# Fitting a nanobody to a Clostridium STAS domain-containing protein

How do you hold on to a surface that mixes acidic side chains, aromatic rings and exposed backbone? Each polar group that a binder covers gives up water and needs a partner in return, while the rings need something that fits their shape. That is the problem posed by our target, a STAS domain-containing protein from Clostridium.

The target sequence, which may be one domain of the protein: MFLKDGNYNEFGIEVSFNEFELYLNEISEETITLDIHGIVQTQVTFEQFCWYINEYKHSNKRTLVLEDLTESICSVFIDMKDIKHIIKGVHFYEDSYILILKHNIMYRLIVEY

The starting binder, a nanobody of 125 residues: DVQLVESGGGLVQPGGSLRLSCAASGRTSSKFWMGWFRQAPGKAREFVVAINRFDDTHDAVSLEGRFTISRDNAKNTVYLQINSLRPEDTAVYYCASGKPQGTLSNFSADTVDYWGQGTLVTVSS

Computed backbone of the complex, before any changes:
Amino acid sequence: MFLKDGNYNEFGIEVSFNEFELYLNEISEETITLDIHGIVQTQVTFEQFCWYINEYKHSNKRTLVLEDLTESICSVFIDMKDIKHIIKGVHFYEDSYILILKHNIMYRLIVEY
Amino acid sequence: DVQLVESGGGLVQPGGSLRLSCAASGRTSSKFWMGWFRQAPGKAREFVVAINRFDDTHDAVSLEGRFTISRDNAKNTVYLQINSLRPEDTAVYYCASGKPQGTLSNFSADTVDYWGQGTLVTVSS
């Protein structure tokens, strides 16, 4: 999955965080694979997915946390200000959501059936 | 499964202080938040304060900072320190734990997965 010329249109349709939040609630406790595309290409699988937003007392920083409810140590922390676009996937990316972060980092959430 | 056992409730005078304890037992996910709710006679159960796995805390704004949560991970116990007690603080206090979900500032009874049996706090002259 490549970001070509900064164009996200081949991936899908941009949506609000509120729509993304509904999706995150829908997929909670499912098995989720997170595809990460940036300087490093990797995948993280959460067997019992959960998500929340953490606010740190000493800053205005808000962090989206994606992690496993099991005792796995696998967690992904995303600074909310770094999220540039939220894409509801179409065609090849159907049934998934893609976060476009600054520096052309992309995170794709995939439900494993 | 998970059991939450409260202790430390009792009768106190207005202006006094009280410390409640909640010991958790059984296999719990380290990801779960822990916190306190209360229910006054004839009222709905209301959120008081919670602590997440990062030791970040959130309390109900209406309580004016009089309620403080802390945690002792070695004892798997959370504490509720109640200061400047008022007659309207009279209630059954419930320990609670739940899966983290959504924005952590929006605690409600619907977000709770495990309840304690409750401990009565009475504030009276």
């Amino acid at each position: 999955m490549f970001l070509k010329d900064g164009n996200y249109n081949e991936f899908g349709i941009e949506v609000s965080f509120n729509e993304f939040e509904l999706y995150l609630n829908e997929i909670s406790e499912e098995t989720i694979t997170l595809d990460i595309h940036g300087i490093v290409q990797t995948q993280v699988t959460f067997e019992q997915f959960c998500w929340y937003i953490n606010e740190y007392k000493h800053s205005n920083k808000r962090t989206l946390v994606l992690e496993d409810l099991t005792e796995s140590i696998c967690s992904v922390f995303i600074d909310m200000k770094d999220i540039k676009h939220i894409i509801k996937g179409v065609h090849f990316y159907e049934d998934s959501y893609i976060l476009i972060l600054k520096h052309n980092i992309m995170y794709r959430l995939i439900v494993e059936y | 499964d998970v059991q939450l056992v409260e202790s430390g409730g009792g009768l106190v005078q207005p202006g006094g202080s009280l410390r409640l304890s909640c010991a958790a037992s059984g296999r719990t996910s380290s990801k779960f938040w822990m916190g306190w709710f209360r229910q006054a006679p004839g009222k709905a159960r209301e959120f008081v304060v919670a602590i997440n796995r990062f030791d970040d805390t959130h309390d109900a704004v209406s309580l004016e900072g009089r309620f403080t949560i802390s945690r002792d991970n070695a004892k798997n116990t959370v504490y509720l320190q109640i200061n400047s007690l008022r007659p309207e603080d009279t209630a059954v206090y419930y320990c609670a734990s739940g899966k983290p979900q959504g924005t952590l500032s929006n605690f409600s009874a619907d977000t709770v997965d495990y309840w304690g049996q409750g401990t009565l706090v009475t504030v009276s002259s």

The structures and effects we discuss are predictions from a structural model, plausible but untested by experiment. Residues are numbered sequentially along each chain, not by an antibody scheme. Each variant is built on the best design so far, which we call the parent, and is compared with it.

## CDR2 and CDR3 along the target's strands

We begin in the binder's CDR3 with G102D, which scores far below the parent. The glycine makes backbone-to-backbone hydrogen bonds with target W51 and I53, and with aspartate there the model cannot place the binder reliably. Backbone pairing brings two chains very close, so we can infer that a side chain is hard to accommodate.

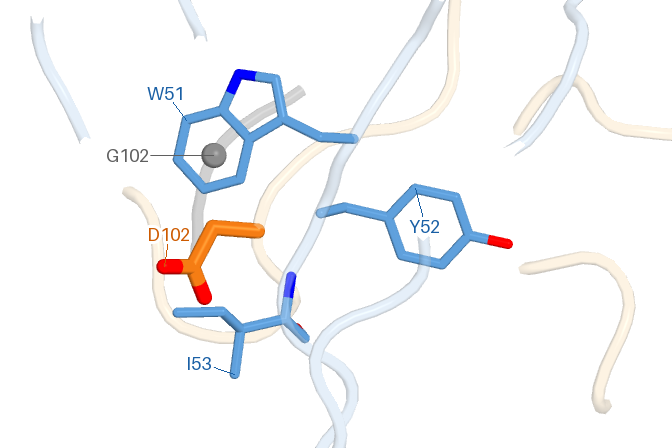
G102D laid onto the parent's pose near target W51, Y52 and I53, with the old side chain in gray, the new one in orange and target residues in blue. Only one of the repeated predictions is pictured each time, with dashes for its possible hydrogen bonds; the text goes by what most predictions agree on, which may be fewer bonds.

D56N, in CDR2, scores above the parent. Both aspartate and asparagine hydrogen-bond to target N54, and elsewhere binder L104 loses its contact with target Y52, so the contacts alone don't explain the gain. Possibly it helps to shed a negative charge near target E55 while keeping a small polar group. We carry D56N forward in the new parent.

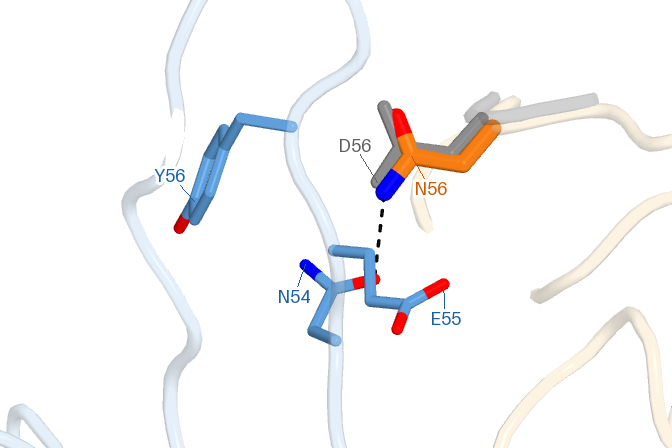
D56N beside target N54, E55 and Y56.

With R53L, also in CDR2, predicted affinity is far lower. The parent's arginine forms a salt bridge with target E67, whereas the leucine variant has no dependable binding arrangement. Leucine offers neither charge nor side-chain hydrogen bonds, which probably makes it a poor neighbor for that carboxylate.

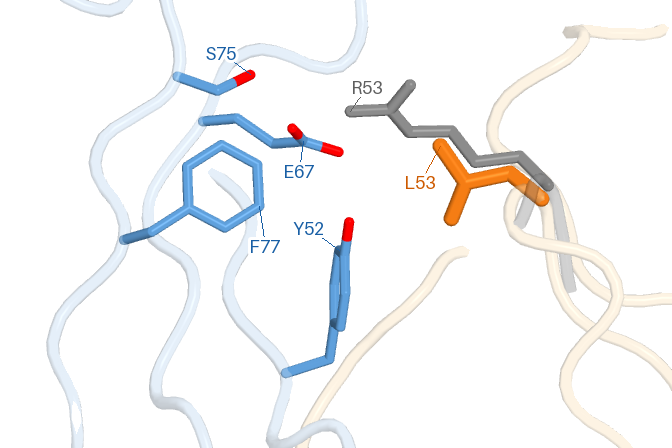
R53L with target Y52, E67, S75 and F77.

Pair R53D with K99R in CDR3, and the variant scores below the parent. The aspartate touches and hydrogen-bonds to target Y52, but it puts a negative charge beside target E67, where there was a salt bridge. At binder position 99, arginine keeps lysine's salt bridge to target E29 but loses its packing against E29 and L69. Either mutation could be responsible.

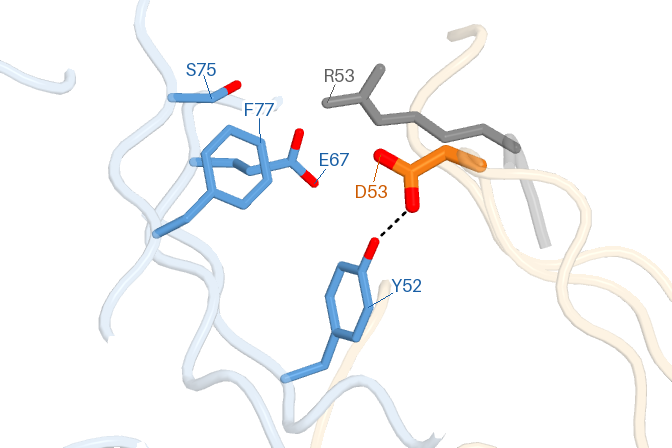
R53D among target Y52, E67, S75 and F77.

Q101G, in CDR3, lowers predicted affinity. The glutamine hydrogen-bonds to target N25 and rests against N25 and W51. Glycine gives up those contacts and makes a backbone hydrogen bond with W51, while neighboring binder G102 loses its own to target I53. A more flexible loop may sit less well along the strand.

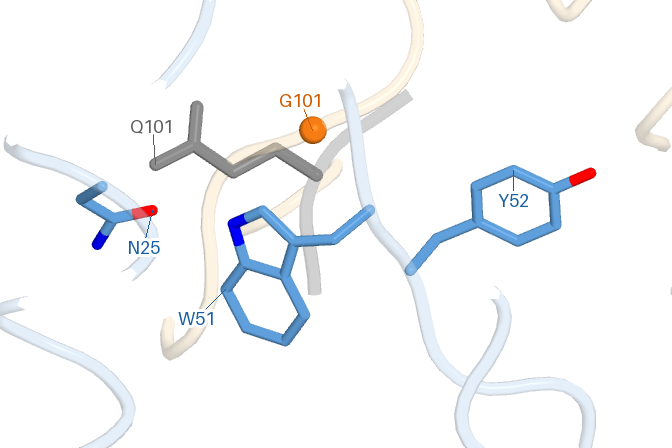
Q101G near target N25, W51 and Y52.

Back in CDR2, N56Y scores below the parent. The asparagine's hydrogen bond to target N54 disappears, and the tyrosine lies against target N54, E55 and Y56. It reaches more of the target, but this polar spot appears to prefer a compact amide to a large ring.

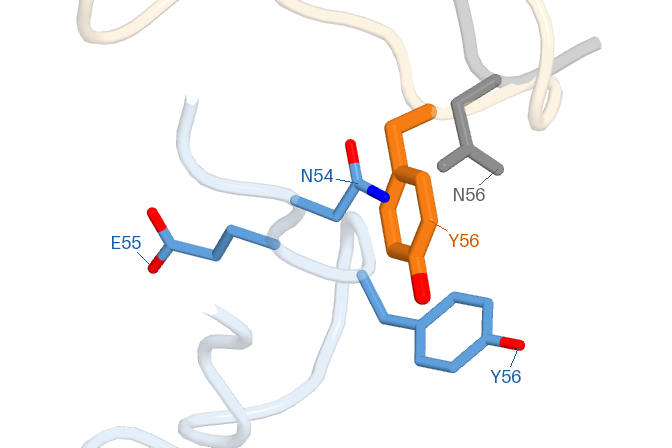
Binder mutation N56Y with the target's N54, E55 and Y56.

## Around the target's glutamates

Now combine S30K in CDR1 with R53Y, and predicted affinity is much lower. In the parent, the serine hydrogen-bonds to target E71 and the arginine pairs with target E67. Neither replacement keeps a lasting contact, and binder K31 also loses its hydrogen bond to the backbone of target T70. We cannot divide the blame, but notice that placing a lysine near a glutamate does not guarantee a salt bridge.

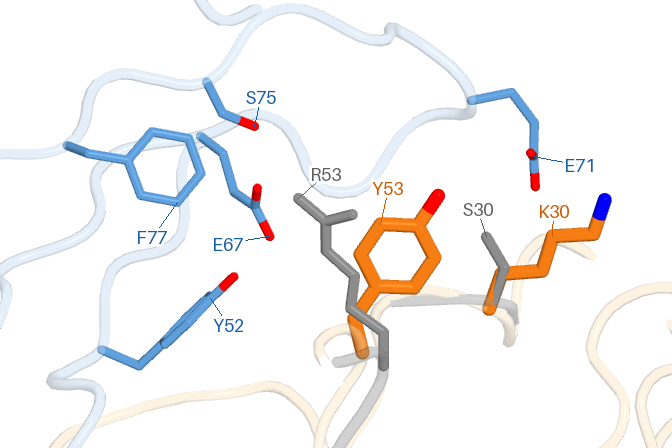
R53Y and S30K with target Y52, E67, E71, S75 and F77.

The variant carrying R53T and T57I scores below the parent. Threonine at binder position 53 only grazes target Y52, and the salt bridge to target E67 is gone. Position 57 has no persistent contact with the target before or after. The missing arginine is the likelier cause, although an indirect effect of the isoleucine remains possible.

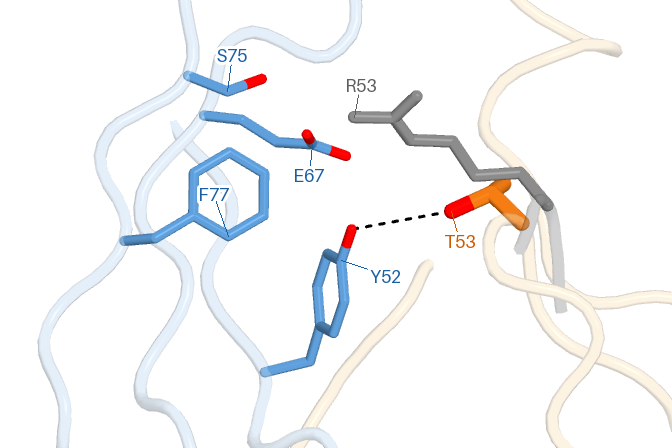
R53T near target Y52, E67, S75 and F77.

S29V in CDR1, together with N106Y in CDR3, scores far below the parent. Neither original residue holds a steady contact in this parent, yet the variant cannot be docked with confidence. The contacts don't explain this result. One or both mutations might disturb the shape of a loop.

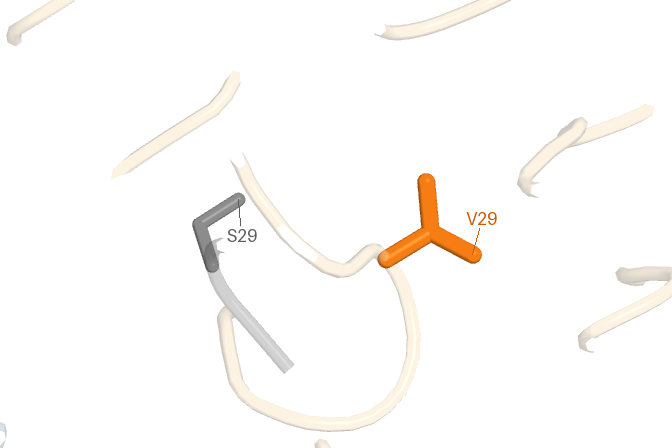
S29V laid onto the parent's pose, with no target residue close enough to draw.

For T57A with K99S, predicted affinity is far lower. Binder position 57 again makes no regular contact in either form. The lysine at 99 lies against target E29 and L69 and forms a salt bridge with E29, whereas serine retains only the L69 contact. Lysine probably suits this spot because its hydrocarbon stem can pack while its charged tip reaches the glutamate.

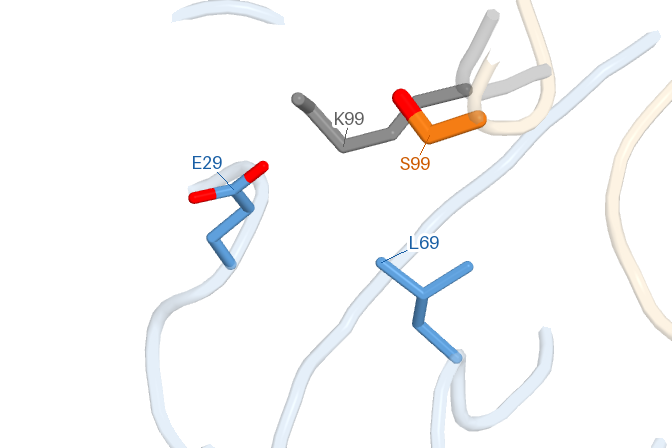
K99S with target E29 and L69.

T28R in CDR1, combined with K99N, also scores far below the parent. The threonine only brushes target E71, while the lysine supplies the contacts with target E29 and L69 that we just met. The modelled complex is too uncertain for us to read new contacts. Loss of the lysine is a plausible cause, though the added arginine may contribute.

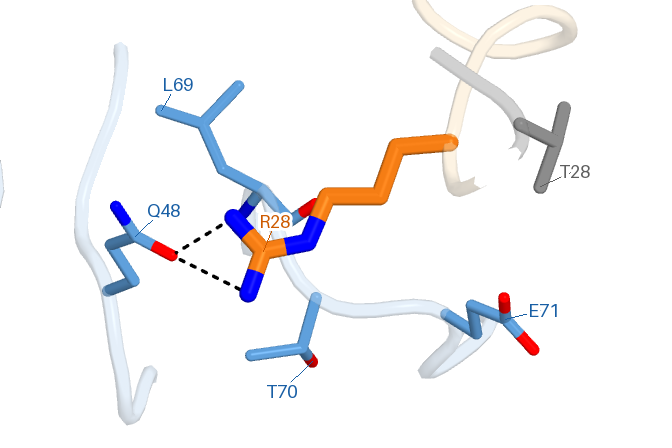
T28R near target Q48, L69, T70 and E71.

## The target's aromatic patch and its neighbors

F54Q, in CDR2, leaves predicted affinity about the same. The phenylalanine sits against the rings of target Y52 and F77. Glutamine keeps the Y52 contact, loses F77 and adds hydrogen bonds to target Y52 and N54. Polar contacts seem to make up for the lost aromatic packing, and the mutation is not carried forward.

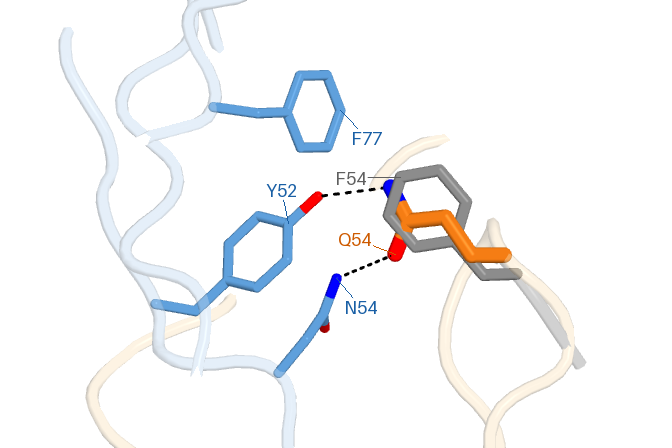
F54Q with target Y52, N54 and F77.

Taken together, T28V and N52D score below the parent. Valine at binder position 28 skims target E71, much as threonine does. The clearer change is at binder N52, whose hydrogen bond to target N54 dwindles to a marginal contact. An amide can donate a hydrogen bond and a carboxylate cannot, which may matter here, though neither mutation is tested alone.

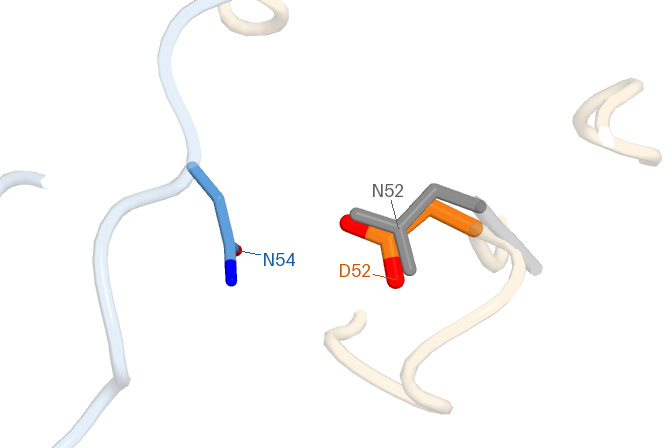
N52D beside target N54.

In CDR1, F32M scores about level with the parent. Phenylalanine and methionine both lean on target L69, suggesting that this contact needs hydrophobic surface but not necessarily a ring. The parent keeps F32.

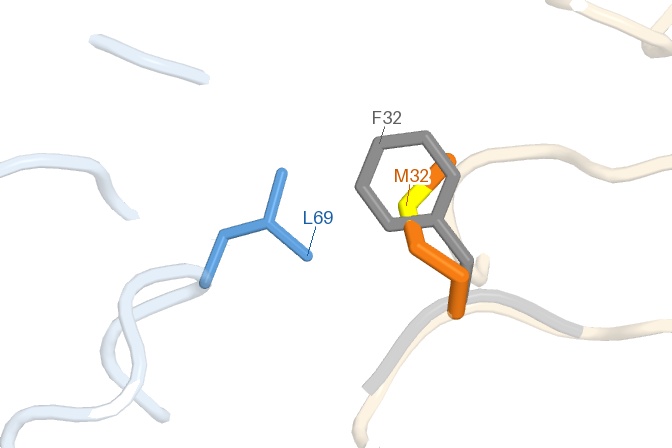
F32M beside target L69.

With W33F in CDR1 and F54D in CDR2, predicted affinity is higher. The smaller ring at binder position 33 still meets target Y52. The aspartate keeps phenylalanine's contacts with target Y52 and F77 and adds hydrogen bonds to target Y52 and N54. Farther away, binder K31 gains a salt bridge to target E67, and binder Q101 gains a backbone hydrogen bond with target W51. The loops may be settling more snugly as a group, but we cannot credit either mutation alone. Both pass into the new parent.

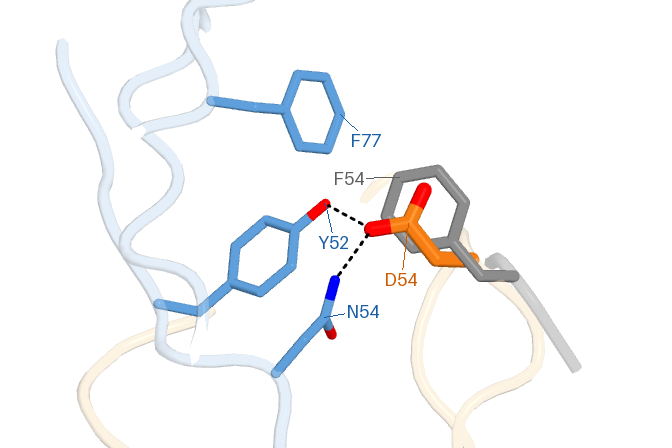
F54D with target Y52, N54 and F77.

F33L with G102A scores far below this parent. Beforehand, the phenylalanine contacts target Y52 and the glycine pairs with the backbone of target I53. Afterward, no trustworthy pose emerges. Recalling G102D, we might suspect that even a methyl group is too much at position 102, but losing the ring at 33 could also hurt.

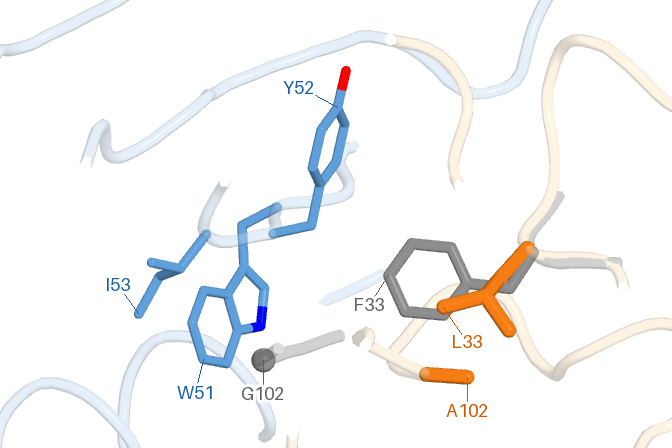
G102A and F33L laid onto the parent's pose, with target W51, Y52 and I53.

Reverse a charge in CDR2 with D54R, and predicted affinity is lower. Arginine preserves the packing against target Y52 and F77 and the hydrogen bond to Y52, while exchanging the bond to target N54 for one to S75. It also forms a salt bridge with target E67, but binder K31 loses its own bridge to that residue. The new charge may simply compete for a partner that is already engaged, and the parent keeps D54.

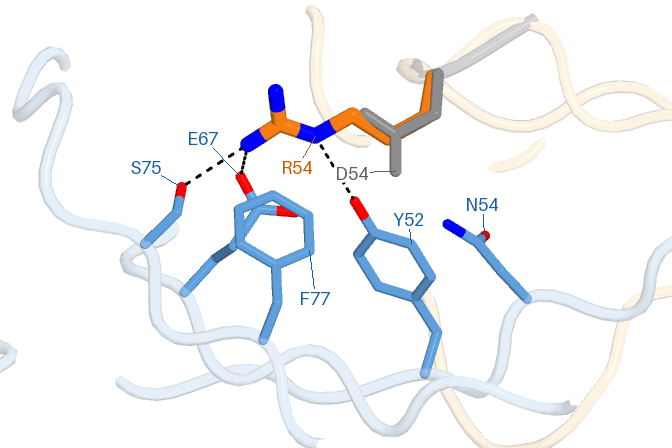
D54R among target Y52, N54, E67, S75 and F77.

## The whole interface

The best design carries W33F, F54D and D56N. It scores far above the starting nanobody, and its interface is predicted with moderate confidence.

Its sequence: DVQLVESGGGLVQPGGSLRLSCAASGRTSSKFFMGWFRQAPGKAREFVVAINRDDNTHDAVSLEGRFTISRDNAKNTVYLQINSLRPEDTAVYYCASGKPQGTLSNFSADTVDYWGQGTLVTVSS

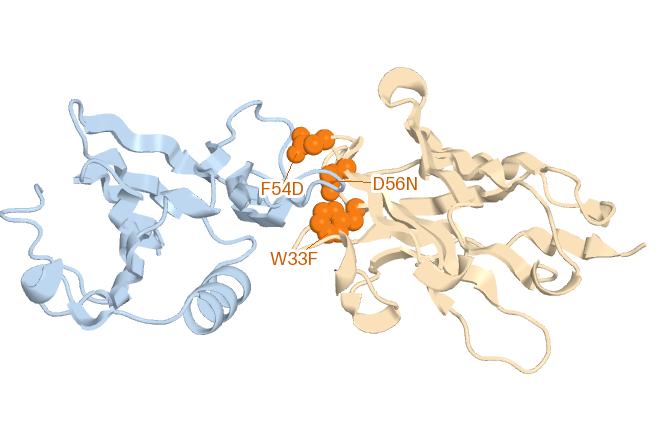
The final complex, with the target in pale blue, the binder in pale orange and the side chains that differ from the start as orange spheres.

So what does this target want from a binder? The predictions favor long, positive side chains at particular places: binder K31 and R53 for target E67, and binder K99 for target E29. K31 also hydrogen-bonds to the target backbone at D68, T70 and S72. Along target W51 and I53, they favor backbone pairing with CDR3, with glutamine at 101 and glycine at 102.

The modelled packing calls for a hydrophobic residue at binder position 32, against target L69, and a ring at 33, against target Y52. Around target N54, small polar side chains fare best: asparagine at binder positions 52 and 56, and aspartate at 54 when accompanied by F33.

The predictions argue against replacing binder R53 or K99, adding a side chain at 102, removing the one at 101, or putting a bulky ring at 56. They also disfavor arginine at 54, where the glutamate within reach already has partners.